# Side-chain edits to a minibinder against a RinA family regulator

The site on this RinA family phage transcriptional regulator poses a mixed chemical problem: aromatic and aliphatic side chains lie among charged ones on a largely helical surface. A binder has to cover the nonpolar groups while accommodating their polar neighbors. Every structure and outcome described here is computed, not measured.

Target sequence: MENGKREFKIIEDKLYNFFNKEKKIATLNYRIEILKKQIEKIDQELKDCDVSIEIESSSPSFEERVQSSSDGTSYAEREVIRITDLKLKRKAEKEVEIEEFLALIDKIELDNAILEYNLQFINEEWHKLLELKYKDKKSEQQIAIEMNMSQSQVNKIKQKVIFDIKRWEEWREKS

Starting binder: QKIEYKAELEKEDGKYYLQGKAGDLYMSQSIDGDGENREELKKQIEKIKKIEPELGELFEKLLQ

Structure prediction before any mutation:
Amino acid sequence: MENGKREFKIIEDKLYNFFNKEKKIATLNYRIEILKKQIEKIDQELKDCDVSIEIESSSPSFEERVQSSSDGTSYAEREVIRITDLKLKRKAEKEVEIEEFLALIDKIELDNAILEYNLQFINEEWHKLLELKYKDKKSEQQIAIEMNMSQSQVNKIKQKVIFDIKRWEEWREKS
Amino acid sequence: QKIEYKAELEKEDGKYYLQGKAGDLYMSQSIDGDGENREELKKQIEKIKKIEPELGELFEKLLQ
């Protein structure tokens, strides 16, 4: 009896995760787009930095800057190198973050593929009920009103779908 | 590239249980019966045939 309630909740959590996957994937894609724009901005800053180096090297005041360092590089050249290295580091960190989000999207799609396949075979009315319950997170009373059925019938359909999901998991293990 | 299809149809306690496999993908459904009333089962098998013809044909053979 206690194990039956746990199995029911585990399957409900799978349904909540399944119907929330589109929102989660959309959020990850939006964050990827933000990171891509930030990388483009860094790339432009790096390009502007290269133009600045060319302008300074053609300056008639080279003597004042060359004498600022014991290793033969000017203060301006060392500062540009330092800033460039910082920008490249920021860019690399963002590129890693993009790859991590892409991997999360792939995992979400893989984890939910079997449930998506299974749900194709239920009728449209039951699919709508599951959307209202697990995507829109409405109460069974609200669902009953919206779908013009009794609250008892809403609960019966929910229980049947969860039971069917449990059975295909058991059958997969035997096959 | 061959996809393995497998199907089982069982009747227990006035319900029909359909369990199917298409390669690595699995489905399961229970259909409430009214004793020997098979009309809802036949409707579901026709729906399965529209979505996954090979699997639907297997269920149809098991019905006979």

The 64-residue minibinder meets the site with three strands and a helix. All edits are to the binder, and residues numbered above 100 are the target's. Each variant is compared with the baseline, the best design up to that point.

## Variant 1

The edits are Glu8 to Lys and Ser28 to Tyr. Glu8 hydrogen-bonds to the target's Trp171, while Ser28 lies against Arg167 and Trp168. The predicted interaction is essentially unaffected, and the baseline stays. Tyr28 adds hydrogen bonds to Asn118, Arg167 and Trp168, but Lys8 has no steady partner, and Glu10 and Tyr17 lose their contacts. Gains and losses may cancel.

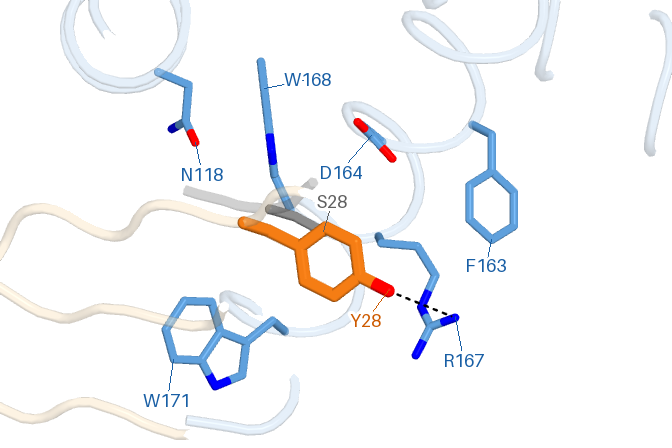
Ser28 to Tyr near Asn118, Arg167 and Trp168, with the old side chain gray, the new one orange and target residues blue. These views use one predicted model apiece and draw its polar contacts as dashes; only those that persist from model to model count as bonds in the text.

## Variant 2

This variant combines Glu10 to Lys, Tyr17 to Ile and Tyr26 to Trp. Glu10 forms a salt bridge with Arg167, Tyr17 rests on Phe163 and Arg167, and Tyr26 on Trp171 and Arg172. The change seems to help predicted binding, and all three edits enter the baseline.

Trp26 additionally reaches Ile114 and Trp168, keeping the backbone hydrogen bond to Asn118. Ile17 only grazes Arg167, and Lys10 sits near the like charges of Arg167 and Lys174. Broader nonpolar coverage may outweigh that repulsion, although no edit is isolated.

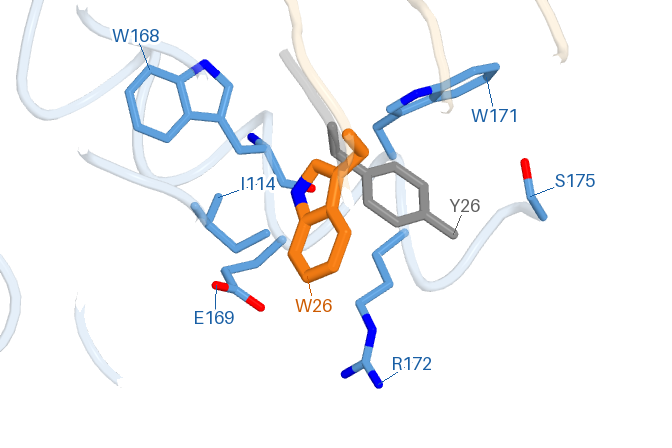
Tyr26 to Trp among the target's Ile114, Trp168, Trp171 and Arg172.

## Variant 3

Gln19 to Leu replaces a strand 2 residue lying against Trp171. The computed effect on binding is negligible, so Gln19 stays. Leu19 touches both Arg167 and Trp171, and Glu8 regains a hydrogen bond to Trp171 as Gly20 loses one, suggesting an even trade.

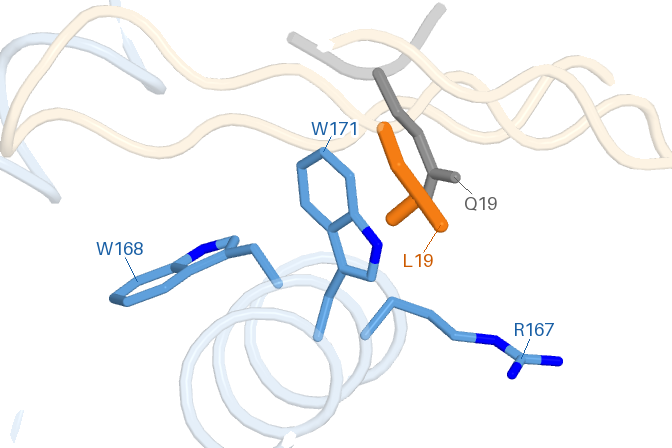
Gln19 to Leu beside the target's Arg167 and Trp171.

## Variant 4

The edits are Gln19 to Val, Met27 to Gln and Leu55 to Tyr. Gln19 contacts Trp171, Met27 covers Tyr117 and Phe121, and Leu55 brushes Tyr117. With these included, the binder is expected to fall far below the baseline, and they are dropped. No reliable complex emerges. A polar amide may suit the aromatic pair poorly, but the other edits could also contribute.

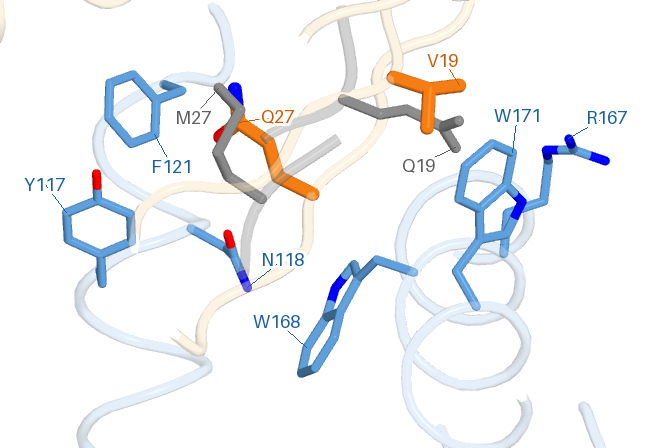
Met27 to Gln and Gln19 to Val, with the target's Tyr117, Phe121 and Trp171.

## Variant 5

Gly20 to Gln, Trp26 to Gln and Met27 to Lys alter strands 2 and 3. Gly20 bonds to Trp171 through its backbone, while Trp26 and Met27 cover much of the site's nonpolar surface. The edits render the binder far less potent in the prediction and are discarded. Its placement becomes uncertain, plausibly because two adjacent hydrophobic residues turn polar together.

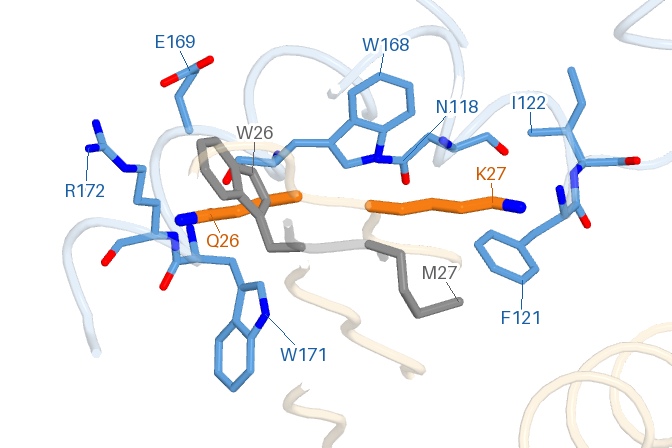
Trp26 to Gln and Met27 to Lys, laid onto the baseline's pose near Phe121, Trp168 and Trp171.

## Variant 6

Ser28 to Ala removes a hydroxyl from a residue that touches Trp168 and bonds to Asn118 through its backbone. Modelled binding is stronger than the baseline's, and Ala28 is carried forward. It keeps both contacts and adds Arg167, while Ile17 meets Phe163 and Gln19 hydrogen-bonds to Arg167. A methyl group probably costs less to bury beside Trp168 than a hydroxyl with no target partner.

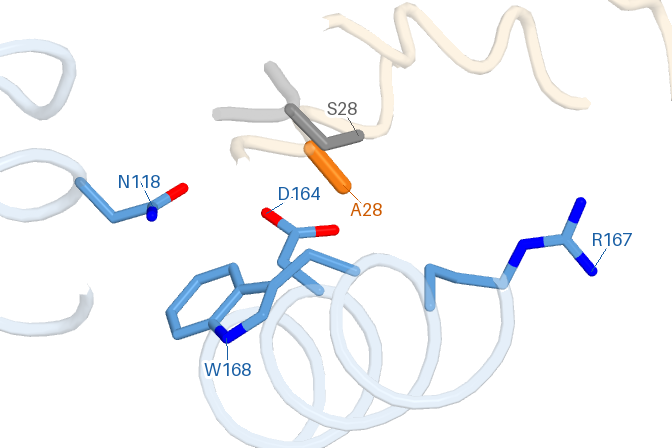
Ser28 to Ala among the target's Asn118, Asp164, Arg167 and Trp168.

## Variant 7

Glu8 to Ser shortens a strand 1 side chain resting on Trp171. The predicted interaction suffers, so Glu8 is retained. Ser8 still touches Trp171, and Gln19 shifts its hydrogen bond from the side chain of Arg167 to the backbone. These small differences do not clearly explain the loss.

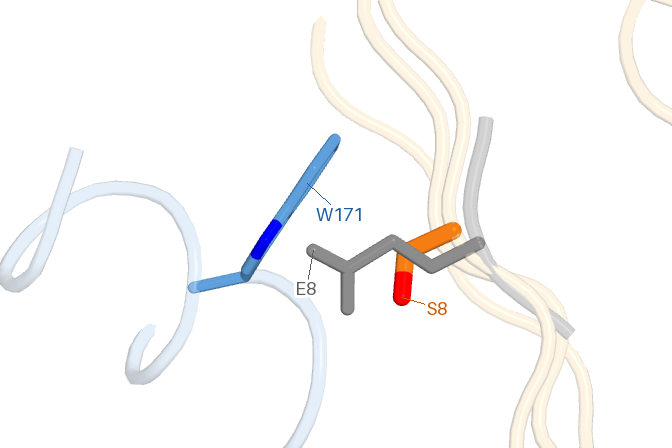
Glu8 to Ser next to the target's Trp171.

## Variant 8

Lys21 to Met removes a charge from a residue that only skims Trp171. The change seems to hurt predicted binding badly and is not kept. Met21 lightly touches Trp171 and Ser175. Elsewhere, the Gln19 bond to Arg167 and the Leu25 contact with Ala113 disappear, while Gln29 and Asp32 gain polar contacts. Nothing here accounts for so large a drop.

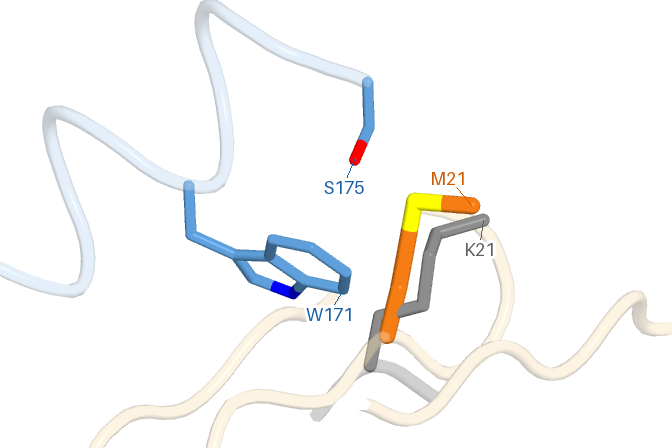
Lys21 to Met near the target's Trp171 and Ser175.

## Variant 9

This variant carries Glu12 to Phe, Met27 to Ser and Ala28 to Arg. Glu12 pairs with Arg167, Met27 lies on Tyr117 and Phe121, and Ala28 on Arg167 and Trp168. The computed effect is strongly unfavorable, and the baseline stands. No dependable binding mode is found. Losing a salt bridge, uncovering aromatic rings and adding positive charge beside Arg167 are all possible causes.

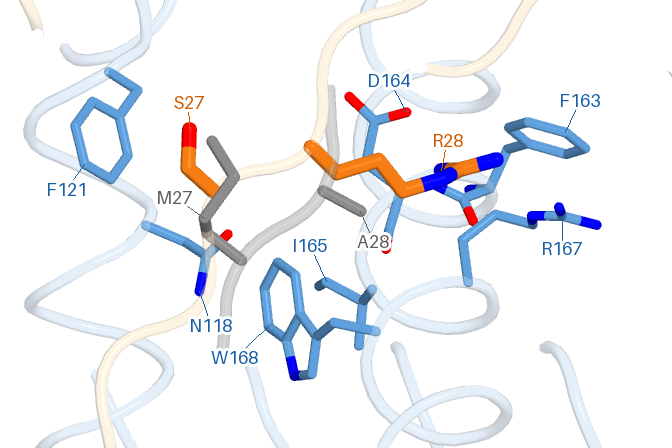
Ala28 to Arg and Met27 to Ser, laid onto the baseline's pose near Phe121, Arg167 and Trp168.

## Variant 10

The edits are Gln19 to Ile, Gly20 to Met and Gln29 to Trp. Gln19 contacts Arg167 and Trp171, Gly20 grazes Trp171, and Gln29 leans on Phe121. With this set, the binder is predicted to trail the baseline by a wide margin, so none is adopted. The complex is too uncertain to interpret, though added bulk at positions 20 and 29 may disturb the fit.

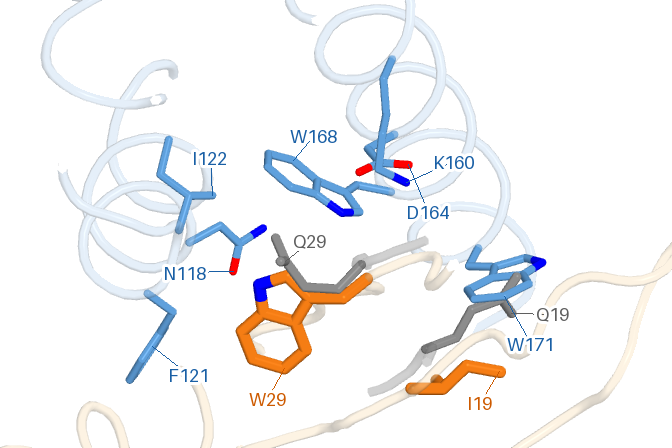
Gln29 to Trp and Gln19 to Ile, with the target's Phe121, Trp168 and Trp171.

## Variant 11

Glu12 to Asp accompanies Ser30 to Thr. Glu12 forms a salt bridge with Arg167, while Ser30 hydrogen-bonds to Lys160 and Asp164 and touches Phe163. The pair renders the binder much less potent in the model and is set aside. The salt bridge and these hydrogen bonds survive, but positions 17 and 30 both lose Phe163, and Leu25 loses Ile114. Either edit might disturb the packing.

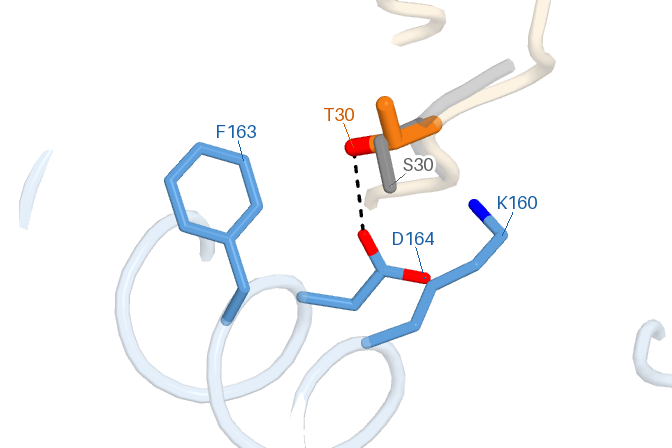
Ser30 to Thr beside the target's Lys160, Phe163 and Asp164.

## Variant 12

This variant combines Gln19 to Leu, Met27 to Phe and Ser30 to Thr. Gln19 contacts Arg167 and Trp171, Met27 covers Tyr117 and Phe121, and Ser30 meets Lys160, Phe163 and Asp164. Predicted binding is far weaker than that of the baseline, which remains in place. Leu19 and Phe27 keep their partners, and Phe27 adds Asn118, yet positions 17 and 30 again lose Phe163. The recurrence implicates the branched Thr30 without isolating it.

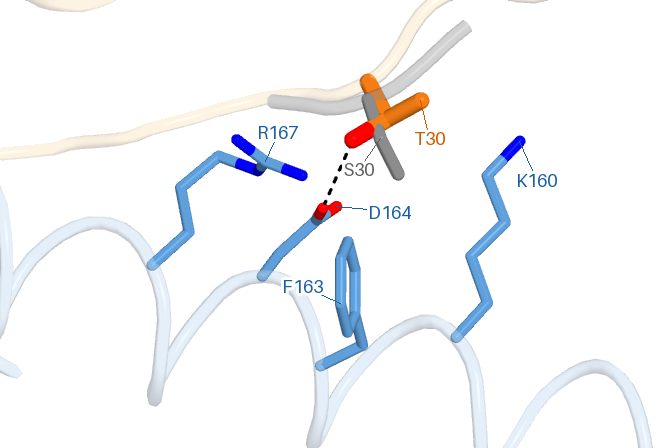
Ser30 to Thr with the target's Lys160, Phe163, Asp164 and Arg167.

## Variant 13

Lys10 to Glu is paired with Gln19 to Leu. Lys10 sits near the positive Arg167, and Gln19 bonds to that arginine and touches Trp171. The predicted interaction benefits, and both edits join the baseline. Glu10 restores the original salt bridge, Leu19 lies against Arg167 and Trp171, and Glu8 hydrogen-bonds to Trp171. Replacing repulsion with attraction probably contributes, since Leu19 alone is neutral in variant 3, albeit on an earlier baseline.

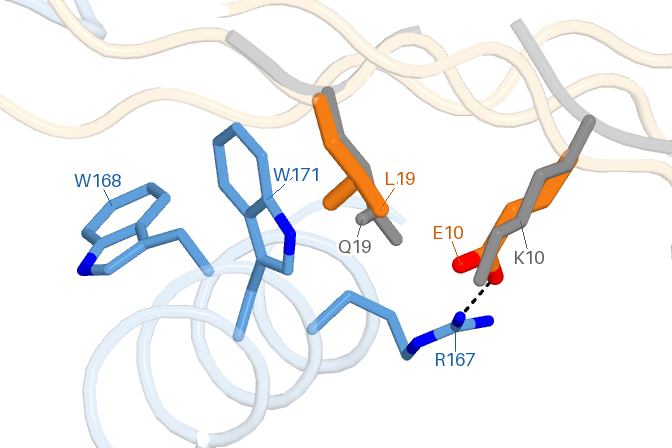
Gln19 to Leu and Lys10 to Glu near the target's Arg167 and Trp171.

## Variant 14

The edits are Lys6 to Met and Glu52 to Ala. Lys6 brushes Trp171, and Glu52, in a loop, hydrogen-bonds to Tyr117. The change seems to do little to predicted binding and is not adopted. Met6 settles on Trp171, Ala52 on Phe121 and Leu55 on Tyr117, perhaps offsetting the lost hydrogen bond.

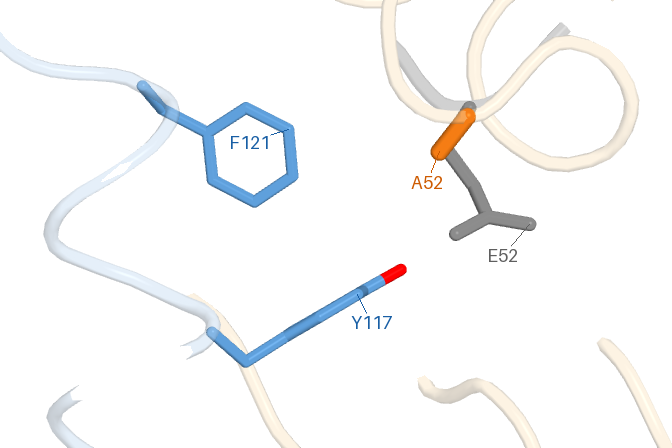
Glu52 to Ala beside the target's Tyr117 and Phe121.

## Variant 15

This variant carries Glu8 to Leu, Gln29 to Arg and Ser30 to Glu. Glu8 bonds to Trp171, Gln29 touches Phe121, and Ser30 bonds to Lys160 and Asp164. The computed effect is severely unfavorable, leaving the baseline unchanged. No credible arrangement of the complex results. Glu30 may be repelled by Asp164, although the three edits cannot be separated.

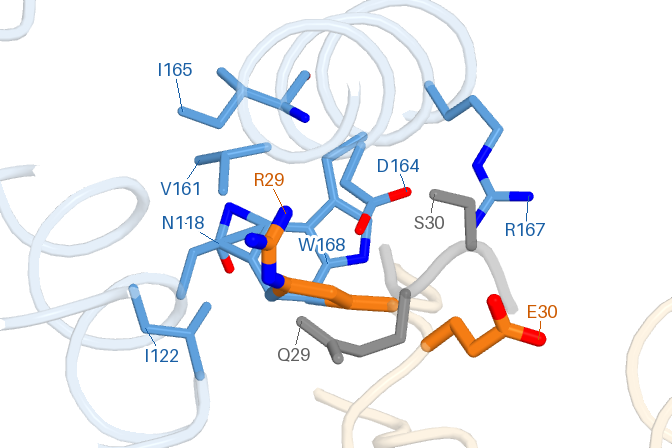
Gln29 to Arg and Ser30 to Glu near the target's Asn118, Ile122 and Asp164.

## Variant 16

Trp26 to Pro replaces the indole spanning Ile114, Trp168, Trp171, Arg172 and Ser175. With proline included, the binder is expected to track the baseline closely, and Trp26 stays. Pro26 loses Trp171 and Ser175 but keeps the other partners and the backbone bond to Asn118, while Gly20 bonds to Trp171. A compact nonpolar ring apparently suffices here.

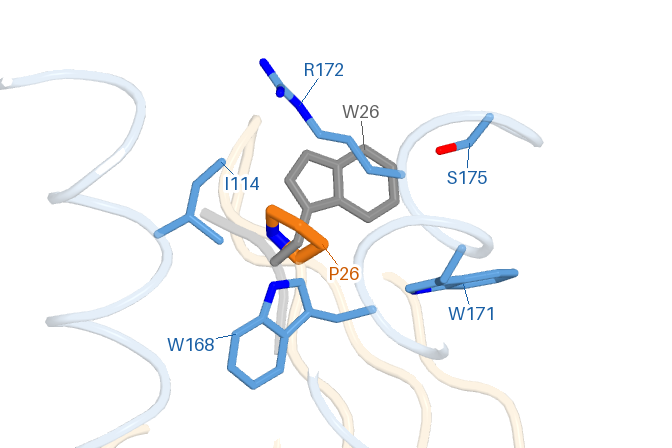
Trp26 to Pro among the target's Ile114, Trp168, Trp171 and Arg172.

## What the predictions favor

The best design overall is variant 13, with a confidently modelled interface and far better predicted binding than the start. It retains Tyr17 to Ile, Gln19 to Leu, Tyr26 to Trp and Ser28 to Ala.

Final binder: QKIEYKAELEKEDGKYILLGKAGDLWMAQSIDGDGENREELKKQIEKIKKIEPELGELFEKLLQ

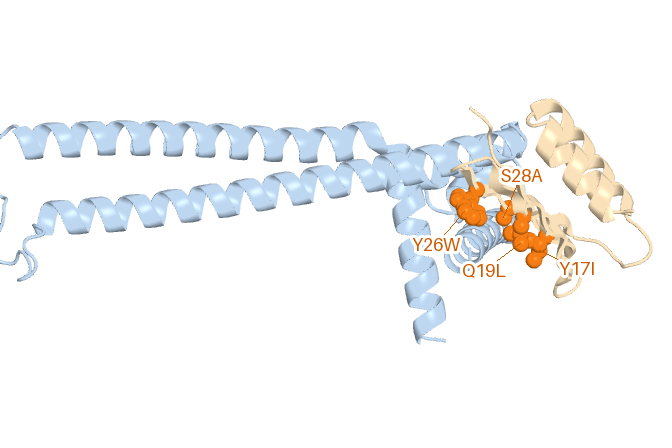
The final complex, with the target pale blue, the binder pale orange and side chains that differ from the start as orange spheres.

Strand 3 carries the core of the interface, with backbone hydrogen bonds from positions 26 and 28 to Asn118 and from position 30 to Lys160 and Asp164. The predictions favor a nonpolar ring at 26, Met at 27 over Tyr117 and Phe121, Ala rather than Ser at 28, and Ser at 30. Around this core, they favor Glu10 and Glu12 pairing with Arg167, and Glu8, Leu19 and Lys21 beside Trp171. Ile17 covers Phe163, while Ile48 and Ile51 in the binder's first helix cover Phe121.

The clearest edits to avoid are Glu8 to Ser and Lys21 to Met, each predicted to weaken binding alone. Replacing Met27, enlarging Gly20, or altering Gln29 or Ser30 also looks risky, although that evidence comes only from combined edits.